Engineer: The target is a DNA polymerase from Bacillota, possibly a single domain of it.

Target sequence: MLLQYQKVVILDIEGNSAHAKEELKITQFSAIIIENNEKKEVNFYNRNVNLIPMVVQRLTHLNLAKLKKEGISERRLIQEIYQILKDADVIYAYGYDFDKRMIQLMFDKYHFHLQNMNWVDIQEIAKERLNPKHLNLKALSTELGFNETSFHNSLVDCRAILHIIDYLEAIEPEKVSV

Starting minibinder: MDAVEELAQAFAEFLGQRLAPDAPDRPKSQEITAAMFRKRINRDRDEFLEFMEQVLSEDPEIAREFEEFLAAYRRRQ

A model of the two together, with the target as the first chain:
């Protein structure tokens, strides 16, 4: 899962809703990048979000004050995401439908073009190989010994996903592809 | 689809109809919002249920409207 690739990206995203009368935007992007036997963590907020509906604020635990204080420009955020993903051999997420849709939407807005991204859903792999009683990320990762439980932080989610990947490699060695 | 995922899908559609009934991109926006809710269920299922209960308990008008919407939604399924 990790050793067969030169560049691995594990990512997680927060976004706002178009139902809020503001265009859909990524509010937070977090990733763990494994390349050249080094692990890097990134965590970016979008400073250019103008409205987060109360429903979405409750769901994501993000607000405009935090994004304004800690965020980078939306253009810079999307440029950073593009640089991270353009040469990734694999993109791991825990269910990627939302993340993929939001990244594509933001790339279209800023005229970035990236095709043939290799998305792999760790939730499906965990379902097949572990058949766990509880499949959600927090329940499964905690059962496997992950000790960070903050569900409000997408970087913590990336670490939980990596923990599950490490567990899967330790019990069921991956088939090496040539 | 399990009951919580059905609830999330219905709520995403309900919000789209209530907040942006005439938006030309409403179907796409509803799909993306449903995907966001499913991601939250995939992250922490109990937290998503608590979120739903909190939102509906704080606004009885929304809760009544959603209950009616959900009944119709289930009839179509």
């Amino acid at each position: 899962m990790l050793l067969q690739y030169q560049k691995v990206v594990i990512l997680d995203i927060e976004g706002n809703s178009a139902h809020a009368k503001e265009e859909l935007k990524i509010t937070q992007f977090s990733a763990i990048i494994i390349e050249n036997n080094e692990k890097k963590e990134v965590n970016f907020y979008n400073r250019n979000v103008n409205l987060i509906p109360m429903v979405v604020q409750r769901l994501t635990h993000l607000n405009l004050a935090k994004l304004k204080k800690e965020g980078i420009s939306e253009r810079r955020l999307i440029q950073e995401i593009y640089q991270i993903l353009k040469d990734a051999d694999v993109i791991y997420a825990y269910g990627y439908d939302f993340d993929k849709r939001m990244i594509q939407l933001m790339f279209d807005k800023y005229h970035f073009h990236l095709q043939n991204m290799n998305w792999v859903d760790i939730q499906e792999i965990a379902k097949e190989r572990l058949n766990p009683k509880h499949l959600n990320l927090k329940a499964l990762s905690t059962e496997l010994g992950f000790n960070e439980t903050s569900f409000h932080n997408s970087l913590v989610d990336c670490r939980a996903i990596l923990h599950i990947i490490d567990y899967l490699e330790a019990i069921e060695p991956e088939k090496v592809s040539v | 689809m399990d009951a919580v995922e059905e609830l999330a899908q219905a709520f995403a559609e309900f919000l789209g109809q209530r907040l942006a009934p005439d938006a030309p991109d409403r179907p796409k926006s509803q799909e993306i919002t449903a995907a966001m809710f499913r991601k939250r269920i995939n992250r922490d299922r109990d937290e998503f249920l608590e979120f739903m209960e909190q939102v509906l308990s704080e606004d009885p008008e929304i809760a009544r409207e959603f209950e009616e919407f959900l009944a119709a939604y289930r009839r179509r399924q």

Analyst: All structures and binding effects here come from computation rather than measurement.

Engineer: Where does the binder mutant with F37->G and K39->F belong: stronger binder, weaker binder, or no change?

Analyst: A far weaker binder, by prediction, so the starting design remains the incumbent. In the binder's second helix, K39 forms salt bridges with target D12 and D99, while F37 rests against target L59. Phenylalanine cannot supply lysine's charge, and glycine removes a side chain and tends to loosen helices. Either could matter, but the mutant cannot be placed reliably on the target.

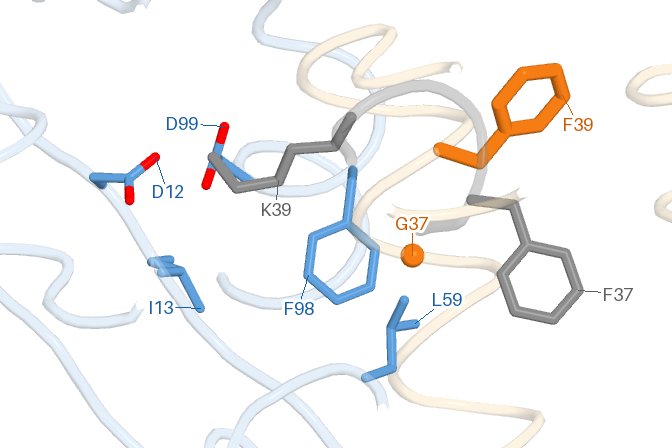
K39->F and F37->G overlaid on the earlier design's pose near target D12, L59 and D99, with old side chains gray, new ones orange and target residues blue. The close-ups each come from a single predicted structure, whose polar contacts are dashed; the text counts only contacts that most of the models share.

Engineer: I'm worried I32->P with Q54->Y might wreck binding. Should I be?

Analyst: No, predicted binding is about the same, and the incumbent stays. Proline at binder position 32 keeps contact with target L24 but loses F98. In the third helix, tyrosine lies against target R58, which glutamine only grazes. The gain and loss may offset each other.

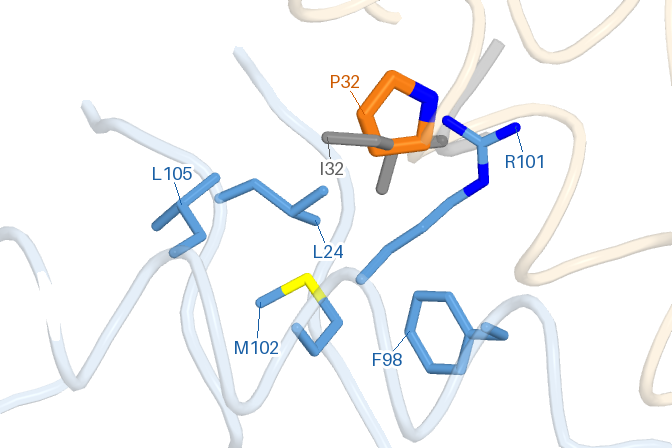
I32->P beside target L24 and F98.

Engineer: What is the net effect of giving the incumbent L19->E and I32->M?

Analyst: No net effect is predicted, so neither is kept. Methionine holds target L24 and F98 and also reaches R101 and M102. Glutamate, however, gives up most of the contact that L19, in the binder's first helix, makes with target H19. Binder R38 also sits near the like-charged target R101, a possible cost.

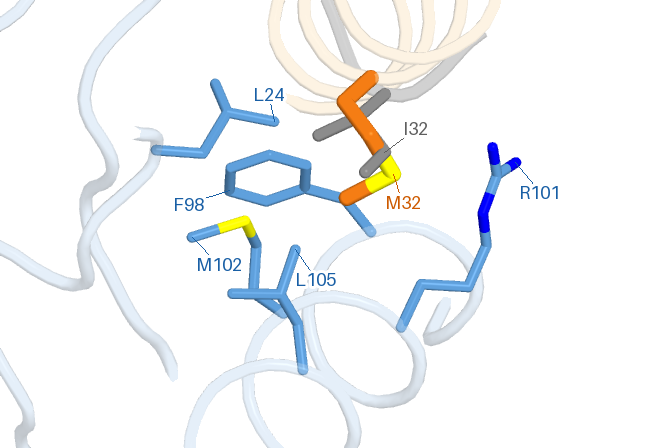
I32->M among target L24, F98, R101 and M102.

Engineer: Should K39->I, R40->L and R45->Y go into affinity maturation?

Analyst: No, they are predicted to undermine binding severely, and no dependable bound arrangement emerges. In the incumbent, K39 pairs with target D12 and D99, R40 pairs with target E14, and R45 just brushes target N136. Hydrophobic replacements probably leave that acidic patch without partners, though the mutations' separate effects are unknown.

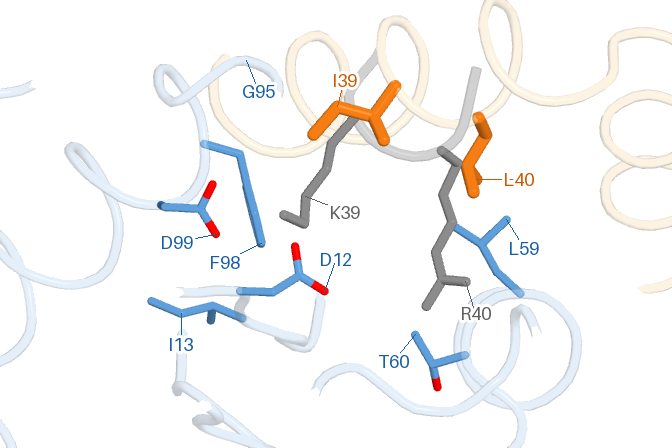
K39->I and R40->L overlaid on the earlier design's pose near target D12, L59, T60 and D99.

Engineer: Choose one label for L19->T, Q54->L and E58->R together: beneficial, detrimental, or neutral.

Analyst: Detrimental, as modelled, so the incumbent stands. Threonine still meets target H19, and leucine settles against target R58. But binder E58 has a salt bridge to that same arginine, and its replacement finds no stable partner. Charge reversal is a plausible cause, alongside lost packing by binder F37 and F51.

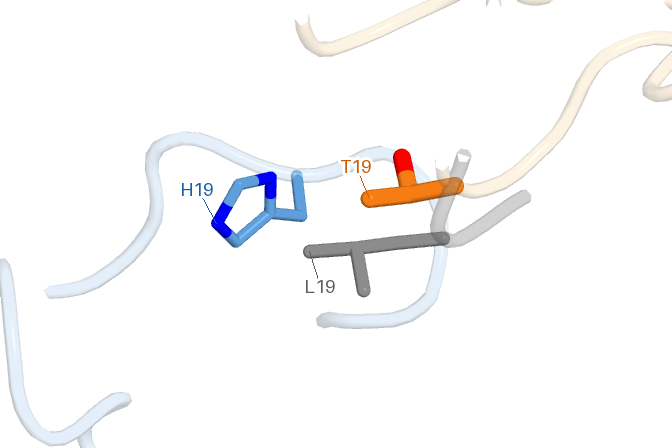
L19->T next to target H19.

Engineer: I'm thinking about A12->S with V55->I for the binder. Worth it?

Analyst: Not for binding; no change is expected, and neither carries forward. Binder position 12 has no lasting target contact as alanine or serine. Isoleucine reaches target R58 more fully than the shorter valine, with no evident benefit.

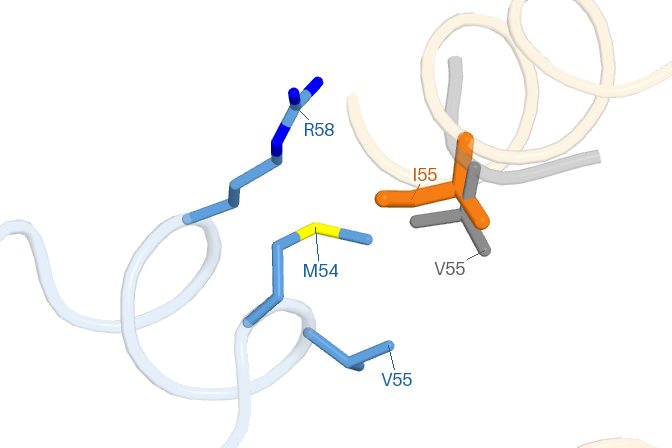
Binder V55->I facing target M54, V55 and R58.

Engineer: Which bin takes L19->F with T33->I: stronger, weaker, or unchanged?

Analyst: Weaker in the prediction, so this mutant is set aside. Binder L19 and T33 both lean on target H19. Phenylalanine instead only skims target A20, while isoleucine shifts to target S17 and A18. Losing the hold on that histidine may contribute, but neither mutation can be blamed alone.

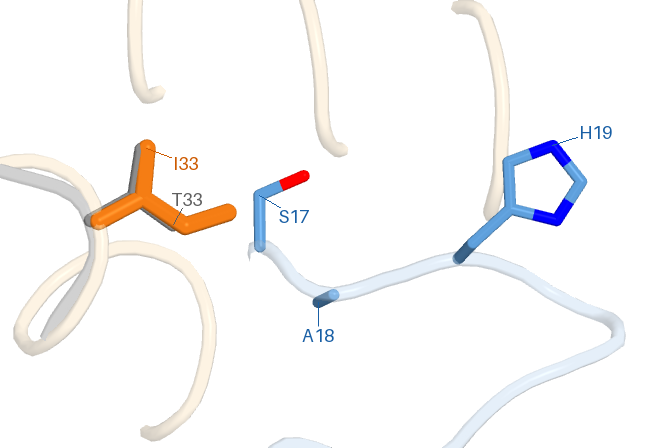
T33->I near target S17, A18 and H19.

Engineer: Should I worry that A12->L with E58->Q might harm binding?

Analyst: Yes, binding is predicted to worsen, and the incumbent remains. Binder position 12 still has no steady partner. Glutamine hydrogen bonds to target R58 where glutamate makes a salt bridge. Together with the E58->R mutant, this suggests that negative charge is useful here.

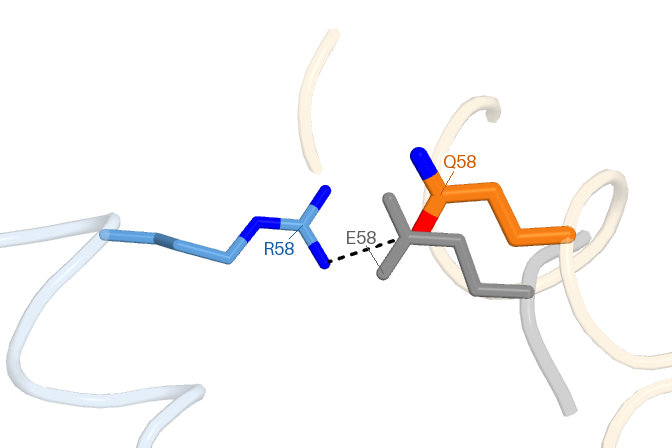
Binder E58->Q opposite target R58.

Engineer: What do K39->V, D44->S and E47->M do to binding overall?

Analyst: They give a large predicted loss and are dropped. The mutant has no trustworthy placement, so only the old contacts offer clues: binder K39 with target D12 and D99, binder D44 against target K138, and binder E47 hydrogen bonded to target H152. Removing K39 again accompanies a collapse, which points to its charge without isolating it.

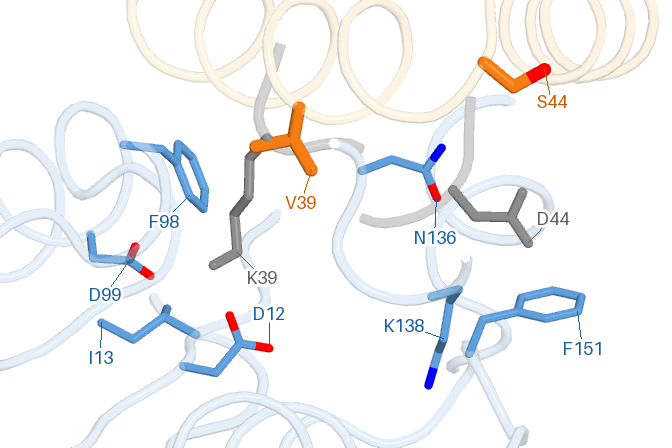
K39->V and D44->S overlaid on the earlier design's pose near target D12, D99 and K138.

Engineer: Do T33->I and F51->W belong in affinity maturation?

Analyst: Yes, they boost predicted binding, and this mutant becomes the incumbent. Tryptophan preserves phenylalanine's packing against target V55, R58 and L59, and its ring NH allows a hydrogen bond to the backbone of target V55. Isoleucine trades target H19 for S17 and L24. Since T33->I also appears in a losing mutant, tryptophan is the tempting explanation, but the credit belongs to the pair.

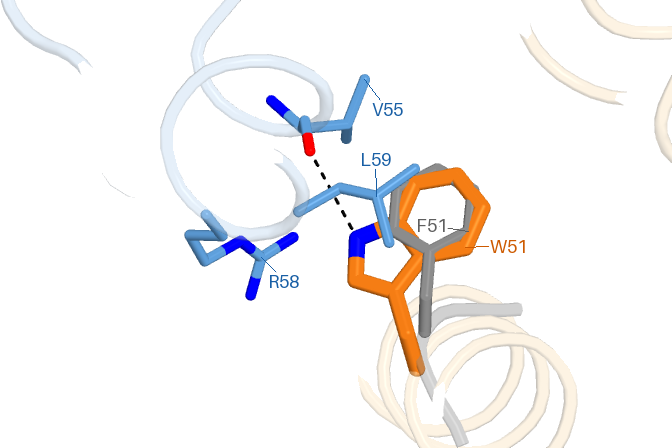
F51->W beside target V55, R58 and L59.

Engineer: Is N42->H with R45->Y beneficial, detrimental, or neutral?

Analyst: Neutral by prediction, leaving the incumbent in place. Histidine retains asparagine's hydrogen bond to target Q123, adds packing there, and preserves the backbone link to target L137. Tyrosine lies against target N136, which arginine hardly reaches. The added contact brings no apparent reward.

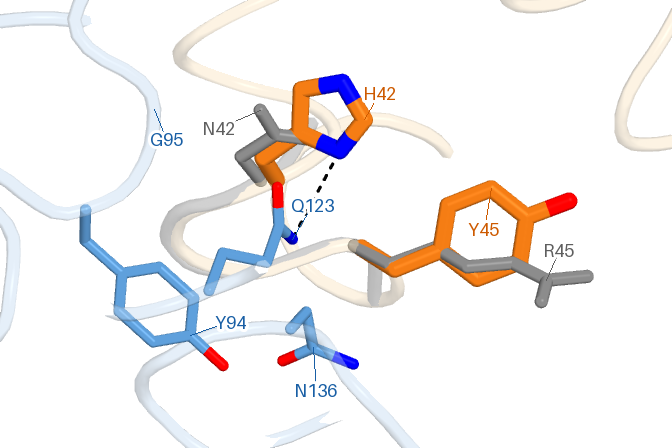
N42->H and R45->Y near target Q123 and N136.

Engineer: Would L19->M with F48->L be worth having?

Analyst: Probably not; binding is predicted to fall, so neither is adopted. Methionine meets target P53 just as the incumbent's leucine does, and binder position 48 only grazes target L59 either way. Binder F37 loses target V56, but the contacts offer no clear explanation.

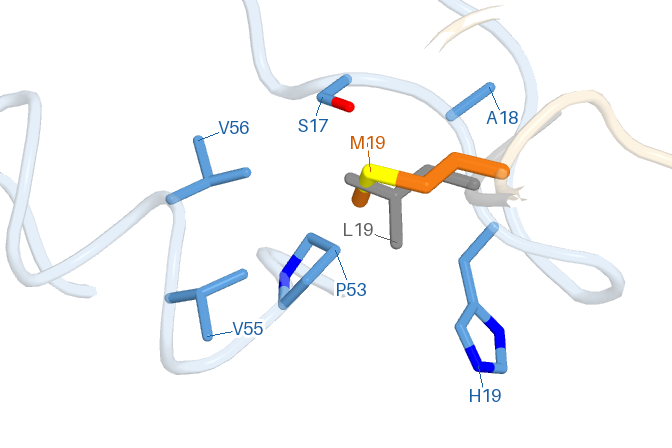
L19->M near target S17, H19 and P53.

Engineer: Sort A35->I with R43->K: stronger binder, weaker binder, or no change.

Analyst: No change is predicted, and the incumbent holds. Lysine keeps arginine's salt bridges to target D12, E14 and D157 and its backbone bonds to target L137 and K138, so positive charge may matter more than shape here. Isoleucine extends alanine's contact with target F98 to D97 and R101, while binder I32 loses that arginine.

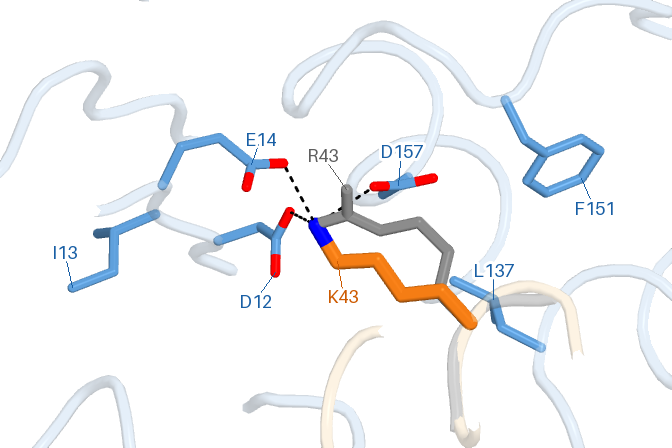
R43->K among target D12, E14 and D157.

Engineer: Could P24->K with R40->H wreck binding?

Analyst: No, the pair is expected to enhance it, and both join the incumbent. Histidine still nestles against target L59 and T60, though it loses arginine's backbone bond to L59 and turns the salt bridge with target E14 into a hydrogen bond. Binder loop position 24 has no stable contact before or after. Elsewhere, binder L19 gains a backbone bond with target H19, and binder E47 hydrogen bonds to target H61, so the benefit may be indirect.

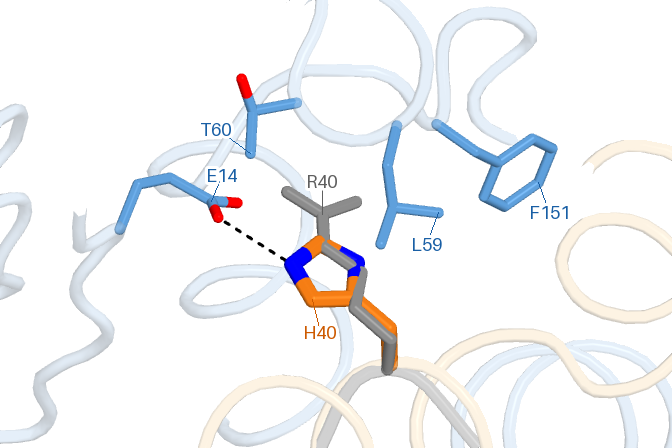
R40->H beside target E14, L59 and T60.

Engineer: What is the net result of I32->F, M36->P and D44->N?

Analyst: A large net loss in computed binding, so none is kept. Phenylalanine loses isoleucine's contacts with target F98 and M102, and asparagine still touches target K138 but cannot form aspartate's salt bridge. Proline keeps target F98, swaps G15 for S17, and may distort the middle of the binder's second helix. Binder L19 also loses its backbone bonds to target S17 and H19. Any of these could contribute.

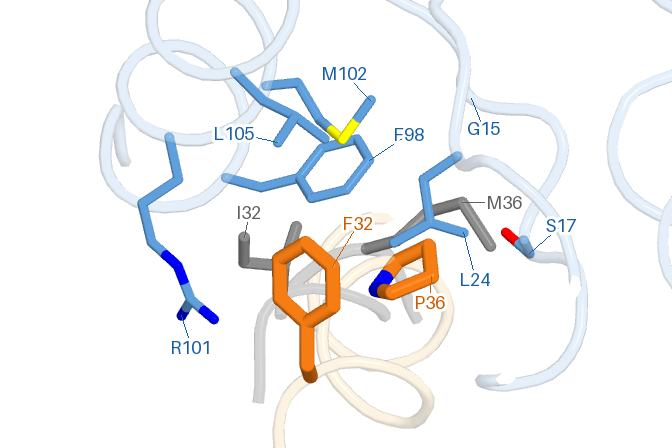
I32->F and M36->P near target G15, S17, L24, F98 and M102.

Engineer: Should affinity maturation take up K28->Q, F48->Y and W51->V?

Analyst: Yes, modelled binding improves, making this the incumbent. Binder position 28 has no lasting contact either way, and tyrosine keeps phenylalanine's place against target L59. Valine retains target R58 and L59 but gives up tryptophan's packing and hydrogen bond with target V55. Binder L15 and F37 now reach that valine, and F37 also meets target V56, while binder H40 loses its bond to target E14. The surrounding residues may fit better together, and tryptophan's hydrogen bond appears dispensable.

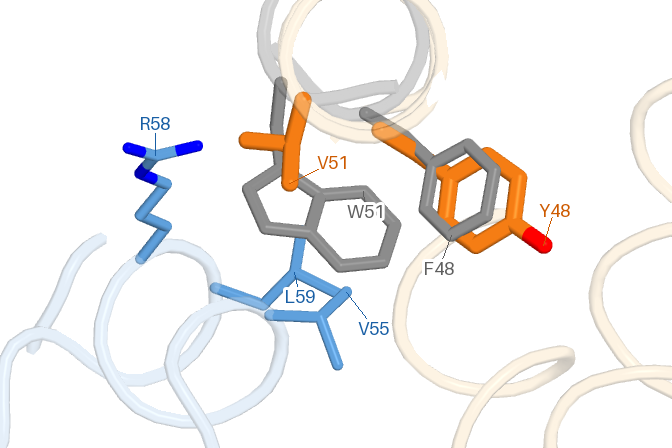
W51->V and F48->Y facing target V55, R58 and L59.

Engineer: Which design is best overall?

Analyst: This incumbent, which is predicted to bind far better than the start. It carries P24->K, K28->Q, T33->I, R40->H, F48->Y and F51->V, the last by way of tryptophan.

Final sequence: MDAVEELAQAFAEFLGQRLAPDAKDRPQSQEIIAAMFRKHINRDRDEYLEVMEQVLSEDPEIAREFEEFLAAYRRRQ

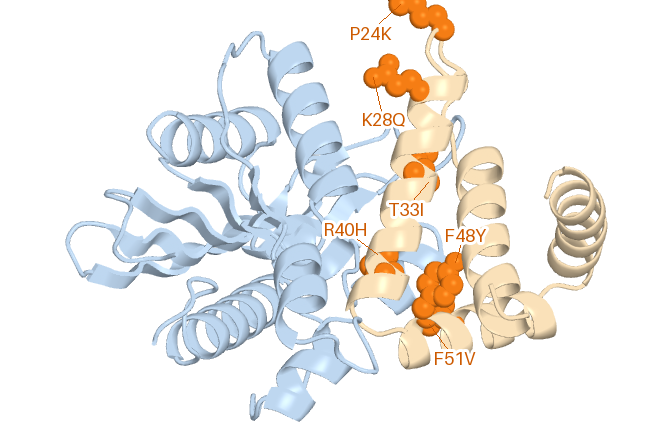
The whole final complex, with the target pale blue, the binder pale orange and side chains that differ from the start as orange spheres.

Engineer: What does this target want from a binder?

Analyst: The predictions favor positive side chains facing its acidic patch of D12, E14, D99 and D157: lysine at binder position 39, and arginine or lysine at 43. Position 40 accepts histidine. Acidic binder residues D44 and E58 appear to suit target K138 and R58.

They also favor hydrophobic packing, with binder I32, I33 and M36 around target L24 and F98, and binder F37, Y48 and V51 along the target helix from V55 to L59. Both large and small side chains at binder position 51 occur in improved mutants, so the combined fit probably matters more than size. Leucine remains the safest choice at binder position 19, beside target H19 and P53.

Because mutations always come in groups here, each preference is an inference. With that caution, the predictions argue against removing the charge from binder K39, D44 or E58, putting proline at 36 or glycine at 37, and assuming that extra contact alone improves binding.